# Designing a minibinder against a Bdellovibrio acyl-CoA thioesterase

This site on an acyl-CoA thioesterase from Bdellovibrio sp. poses a mixed chemical problem. An exposed β-strand edge, carrying acidic and basic side chains, runs beside helices and loops rich in aromatic residues. A binder has to satisfy the strand's hydrogen bonds while also covering the greasy surface next door.

Every effect described here comes from a computer model's scoring of the interface, and none has been confirmed by experiment.

Target sequence: MSEVYKSKMTVLFHQADPAGIMFFAHVFTLAHNAYEGFIQACGFDWKDWFAEPKFLVPIRHSEADYLRPFRAGESYEIEARVTEISSTSFKIHYDFLNGPHKHAVVQMVHTCIDPKTFQKSNLPEEVKLGLKTFYHQSEKLP

Starting binder, 66 residues: KFISYKKLLDAMSKMLKKAEELLSKIDYTKARVEMDAVINPDDGVSITQKATFESDGKTVVIEAKV

Backbone model:
Amino acid sequence: MSEVYKSKMTVLFHQADPAGIMFFAHVFTLAHNAYEGFIQACGFDWKDWFAEPKFLVPIRHSEADYLRPFRAGESYEIEARVTEISSTSFKIHYDFLNGPHKHAVVQMVHTCIDPKTFQKSNLPEEVKLGLKTFYHQSEKLP
Amino acid sequence: KFISYKKLLDAMSKMLKKAEELLSKIDYTKARVEMDAVINPDDGVSITQKATFESDGKTVVIEAKV
């Protein structure tokens, strides 16, 4: 069975407005923090992926749905799933949860880029294999 | 032309800060934010942004390009 990558985060005081509500734009940064742990769970080293990469996998598309407010001092679980893998690209779906309640959904599409030409290139086979551990057939969503 | 991964993340962060200002001025029940980045060897990175806010049967769409 495919795995789900899970991480936990707590909304910090400085991330919230005076009423204690987190500005939802932080959800992209929080998803990216989870992404950094996710690639390591796929078997990749952080330095090889971000600091000294042989290939680039920048985000070419992201979207976020804000469904419920996040409150300072409260903790949320982030569940990450790979929903698409192509020859050049992959898509990660992030659910932000507090128990049975979904507070946000983030989706990020990464495309593989040759660092010399800056053109789309094929994902290394080892990358596709590592991502498959967390692959889930996507439901048709917006 | 040189493009670093950190510059792409910085561009996303700047867009999110702009969206934050716009969202604080709109009473909404749901929000959706989309961003697209096009990497061009000759021209660098082009980012388009779209924010959609829903409130009581009304929809407001805000778009920007960078």

The binder's first strand pairs with the target's edge from R60 to Y66, while its first helix lies against target F23, A25, F28 and H32. All swaps are in the binder, and each variant is compared with the working design, meaning the best one so far.

## 1. K30R and I39T

K30R with I39T scores about level with the starting design, which stays in place. On the binder's first strand, R30 rests against target L67, where the lysine only grazed Y66. At the strand's other end, the smaller, more polar T39 gives up the isoleucine's contact with target P58 and just brushes F118. The gain and loss may cancel.

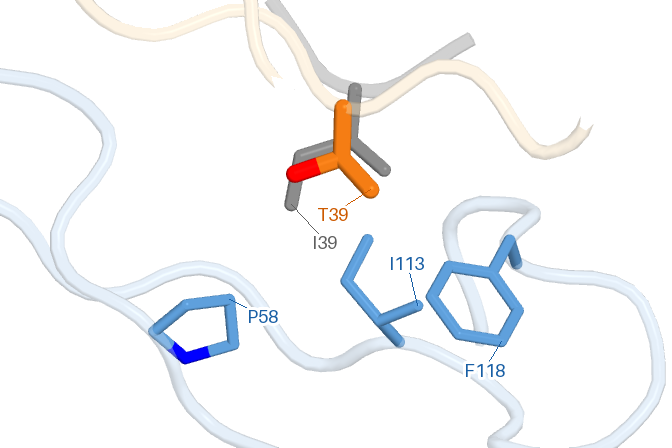
I39T near target P58, I113 and F118, with the old side chain in gray, the new one in orange and target residues in blue. These views use one predicted model apiece and draw its polar contacts as dashes; the text follows the consensus of the predictions, so the two can differ.

## 2. K1Q, L8I and E34R

Together, K1Q, L8I and E34R leave predicted affinity essentially unchanged and are not kept. Binder E34 sits near a like charge, target E63; arginine removes that mismatch and lies against both H61 and E63. In the helix, I8 makes firmer contact with target P58, while Q1 only skims the target. These contacts look favorable and do not explain the flat result.

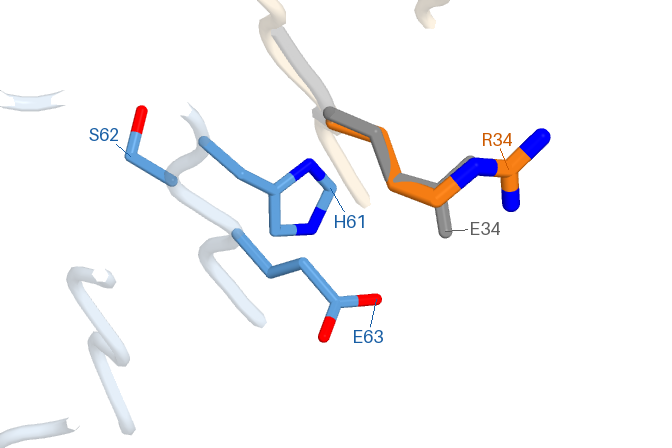
E34R beside target H61, S62 and E63.

## 3. E20Y and L23F

The helix swaps E20Y and L23F score much the same as the working design, so neither carries forward. Binder Y20 leans on target F23, just as the glutamate did. The new phenylalanine at binder position 23 finds no lasting partner, whereas leucine grazed target F24. Aromatic rings near an aromatic patch do not automatically add contact.

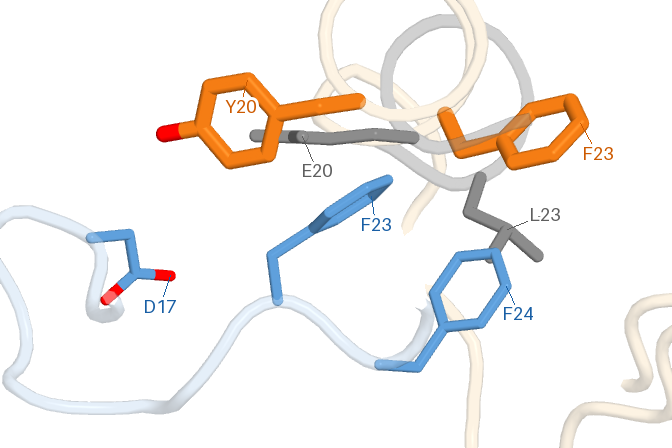
E20Y and L23F near target D17, F23 and F24.

## 4. E34A and I39P

E34A plus I39P scores below the working design and is dropped. The model cannot place this binder reliably, so no new contacts can be read. Previously, E34 touched target E63 and I39 touched P58. Proline lacks a backbone NH and fits poorly in strands, making it a plausible culprit, though the alanine could also contribute.

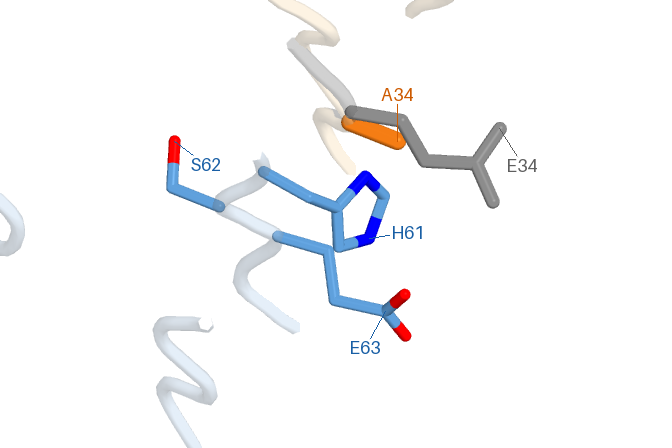
E34A at the target's H61, S62 and E63.

## 5. M35Q and A37I

M35Q with A37I is expected to enhance affinity, and becomes the working design. Q35 keeps the methionine's contact with target F28 and its backbone hydrogen bonds to H61 and S62, then adds another hydrogen bond to S62. I37 preserves the backbone pairing with target R60 and reaches I59, which alanine did not. Branched isoleucine also suits a strand, so either swap could be helping.

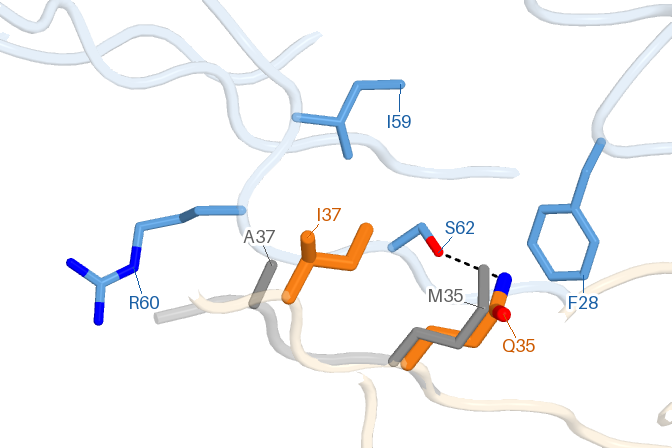
M35Q and A37I among target F28, I59, R60 and S62.

## 6. L8M, L9M and K17Q

The helix trio L8M, L9M and K17Q scores far above the working design, and all three carry forward. None of the old side chains holds a steady target contact in that design. Now M8 lies against target P58 and I59, M9 against T29 and H32, and Q17 against F23. Methionine's longer, flexible chain probably reaches surface that leucine misses, although the credit cannot be divided. Binder Y28 also picks up target I21 and F24.

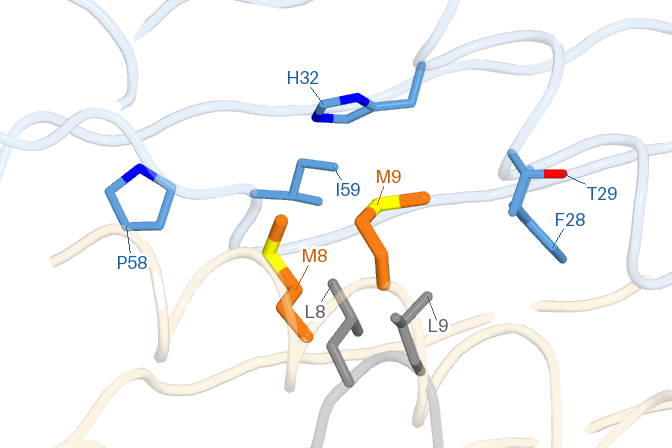
L8M and L9M facing target F28, T29, H32, P58 and I59.

## 7. Y28M and D36E

With Y28M and D36E, the design scores far below the working one, and both are discarded. Binder Y28, in the loop before the first strand, spans target I21, F24 and P69; methionine retains only F24. E36 keeps the aspartate's hydrogen bond to target H61, so losing the broad ring seems the likelier cause. Binder F2 and Y5 also lose contacts farther away.

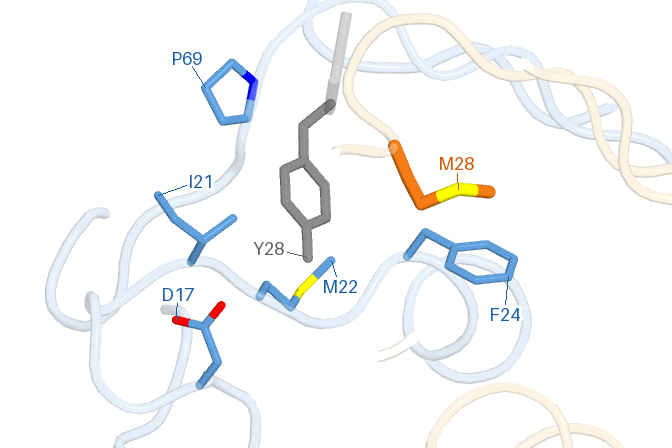
Y28M near target D17, I21, M22, F24 and P69.

## 8. K1R and E34H

K1R and E34H are expected to reduce affinity sharply, so the working design stands. H34 gains contact with target H61 and a hydrogen bond to E63, while R1 loses the lysine's faint touch on L56. Elsewhere, binder F2, L16 and Q17 part from target W46, F24 and F23, respectively. Those losses may outweigh the new hydrogen bond, but why they occur is unclear.

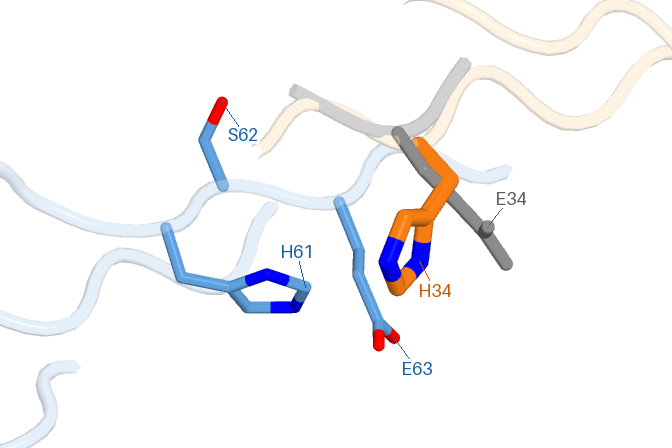
E34H alongside target H61, S62 and E63.

## 9. S13F, P41K and D43G

Combining S13F, P41K and D43G scores above the working design and replaces it. In the binder helix, serine touched only target A25, while phenylalanine covers A25 and H26. K41 trades the proline's contact with target F118 for light brushes along that loop, and G43 just reaches F118. The larger hydrophobic surface at 13 is a reasonable explanation, though it is not tested alone.

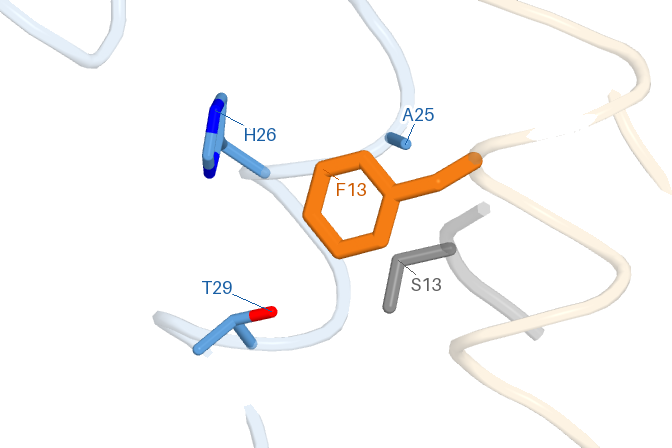
S13F against target A25, H26 and T29.

## 10. L16V, Y28H and E34F

L16V, Y28H and E34F together score far below the working design and are set aside. The binder settles in a different position. The shorter V16 meets target A25 and H26 but loses F24, H28 keeps F24 but loses I21 and P69, and F34 lies against E63. As in variant 7, replacing the tyrosine shrinks the loop's footprint, which may account for part of the drop.

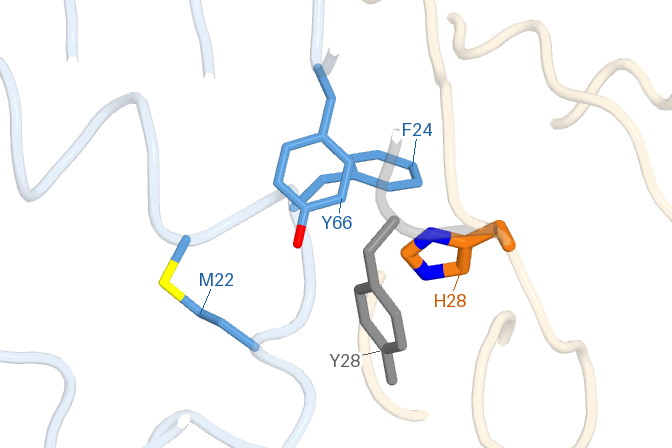
Y28H near target M22, F24 and Y66, with the old binder overlaid on the new pose.

## 11. K1D and R32Q

A large reduction in affinity is expected from K1D with R32Q, and neither is kept. Binder R32 forms salt bridges with target E63 and D65; neutral glutamine cannot, and only skims A64 and D65. D1 loses the lysine's contact with target A51, and the whole binder moves. Losing the charge pairing probably matters, although the N-terminal charge reversal may add to it.

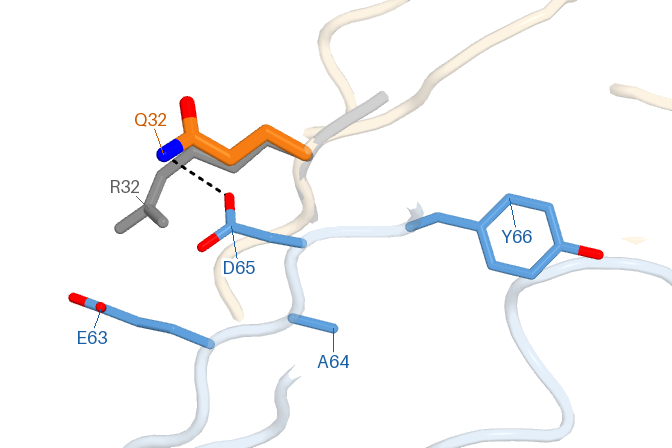
R32Q opposite target E63, A64, D65 and Y66.

## 12. F2D, K30H and G43I

The variant carrying F2D, K30H and G43I scores far below the working design, which is retained. Binder F2 nestles against target W46 and F50, aromatic surface that is a poor match for aspartate, and D2 lets go. I43 finds no steady partner. H30 gains a hydrogen bond to target D65 and contact with L67, but the binder repositions, and its helix methionines lose contacts with target I59 and F28.

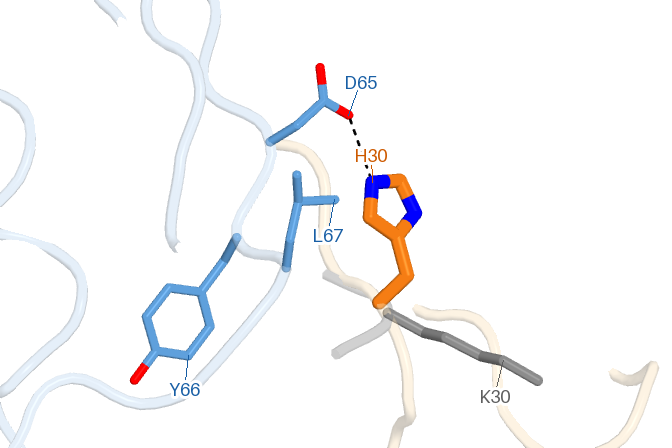
K30H beside target D65, Y66 and L67.

## 13. A31G and K41Q

A31G with K41Q is expected to reduce affinity and goes no further. G31 still pairs with the backbone of target Y66, but without alanine's methyl group it loses the packing against F24 and Y66. Glycine also makes a strand more flexible. Since position 41 touches the target only lightly with either residue, the glycine is the likelier cause.

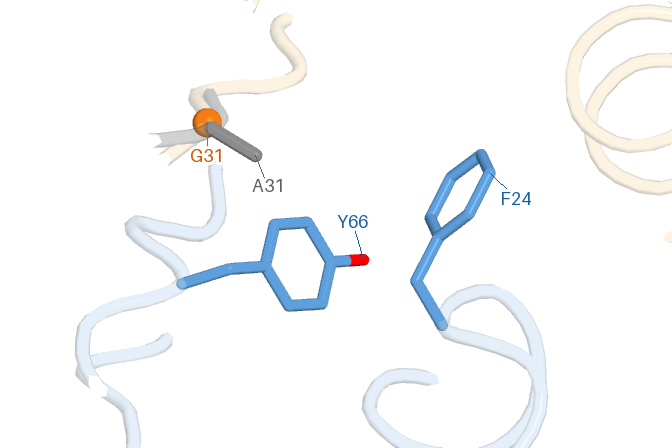
A31G next to target F24 and Y66.

## 14. I3F and D27H

I3F and D27H score above the working design, and both carry forward. Binder I3 has no steady partner at this stage, whereas F3 reaches target L56, P58 and F118, a nonpolar patch well suited to a ring. Binder Y5 regains contacts with target H32, F50 and P58, though F2 releases W46 and F50. Position 27 makes no steady contact either way, which points toward F3 without proving it.

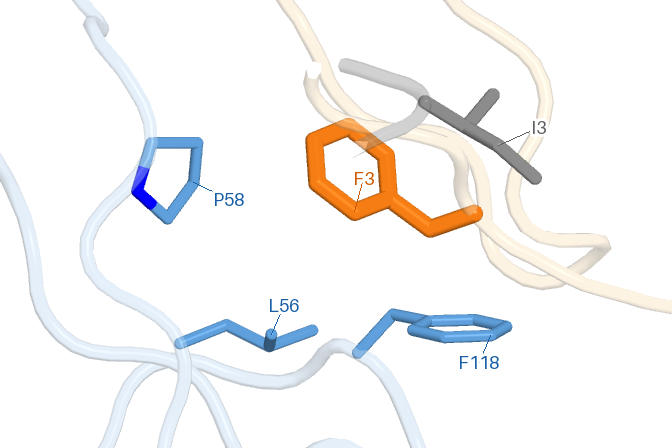
I3F among target L56, P58 and F118, with the old binder overlaid on the new pose.

## 15. R32I and F53H

Pairing R32I with F53H scores below the working design, so both are left out. Isoleucine forfeits the salt bridges to target E63 and D65. Position 53, on the binder's second strand, has no steady target contact before or after, though it could affect the fold. Alongside variant 11, this suggests that the acidic pair favors a positive partner.

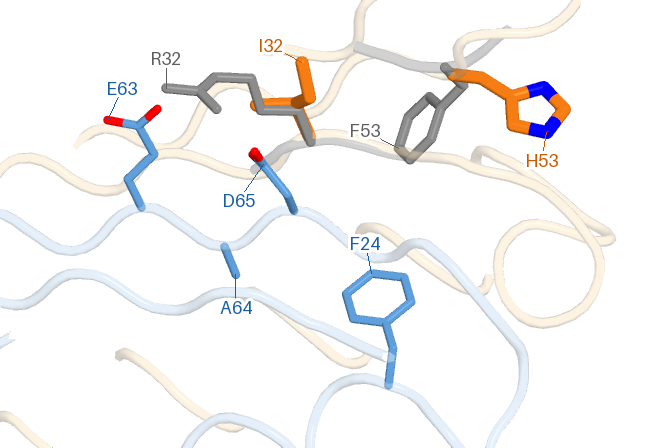
R32I and F53H with target F24, E63, A64 and D65.

## 16. F13P and K30N

F13P plus K30N is expected to reduce affinity greatly and is not adopted. By now binder F13 covers target A25, H26, F28 and T29, while proline reaches only A25 and is liable to kink the helix. Position 30 grazes target Y66 and L67 with either side chain, so the proline probably explains most of the loss.

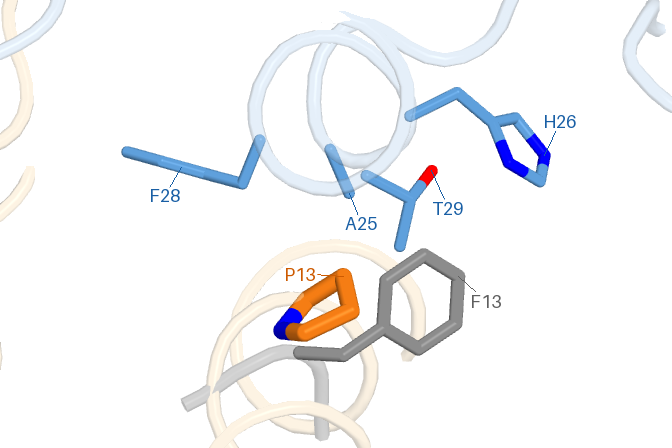
F13P facing target A25, H26, F28 and T29.

## 17. L23V and E34T

L23V with E34T scores above the working design, and both are kept. T34 rests against target E63 without the glutamate's like charge, and threonine favors strands. V23 loses the leucine's contact with target F24, while binder Y28 regains that ring. Charge relief may help, but it cannot be the whole story: variants with arginine, alanine, histidine or phenylalanine at 34, each accompanied by other swaps, bring no gain.

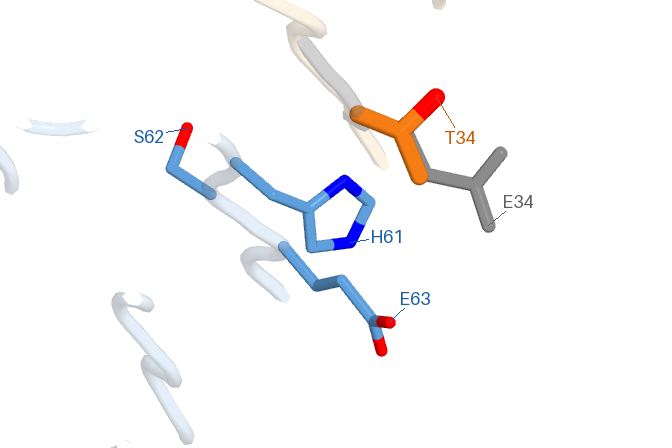
E34T beside target H61, S62 and E63.

## What this target wants

The best design overall is variant 17, which scores far above the start and has a confidently predicted interface.

Final binder: KFFSYKKMMDAMFKMLQKAEELVSKIHYTKARVTQDIVINKDGGVSITQKATFESDGKTVVIEAKV

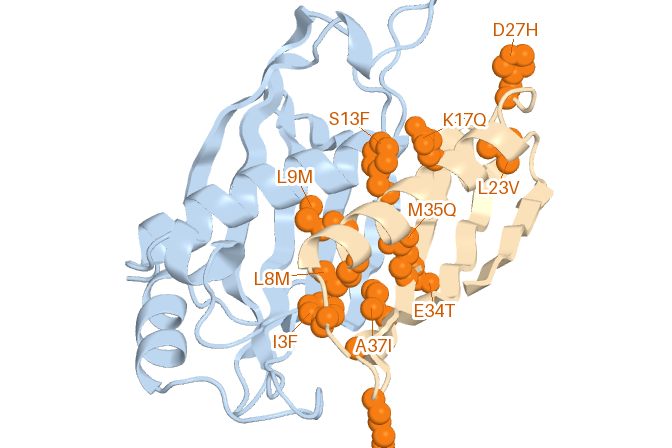
The final complex, with the target in pale blue, the binder in pale orange and side chains that differ from the start as orange spheres.

The predictions favor a binder strand paired with the target's edge from R60 to Y66, with side chains matched to their neighbors. That means A31 against target Y66, positive R32 across E63 and D65, and small, neutral T34 beside E63. Binder Q35 and D36 supply hydrogen bonds to target S62 and H61, while I37 and I39 cover the nonpolar surface around I59 and P58.

Along the binder helix, they favor flexible hydrophobes at 8, 9 and 12, a large ring at 13 and leucine at 16, together covering target A25, F28, H32, P58 and I59. Aromatic residues serve the flanks: binder F3 by target P58 and F118, Y5 by H32 and F50, and Y28 by F24.

They argue against removing the charge at 32, replacing the tyrosine at 28, placing aspartate at 2 or glycine at 31, and putting proline into the contacting helix or strand. Because every variant combines swaps, these preferences for individual positions remain inferences.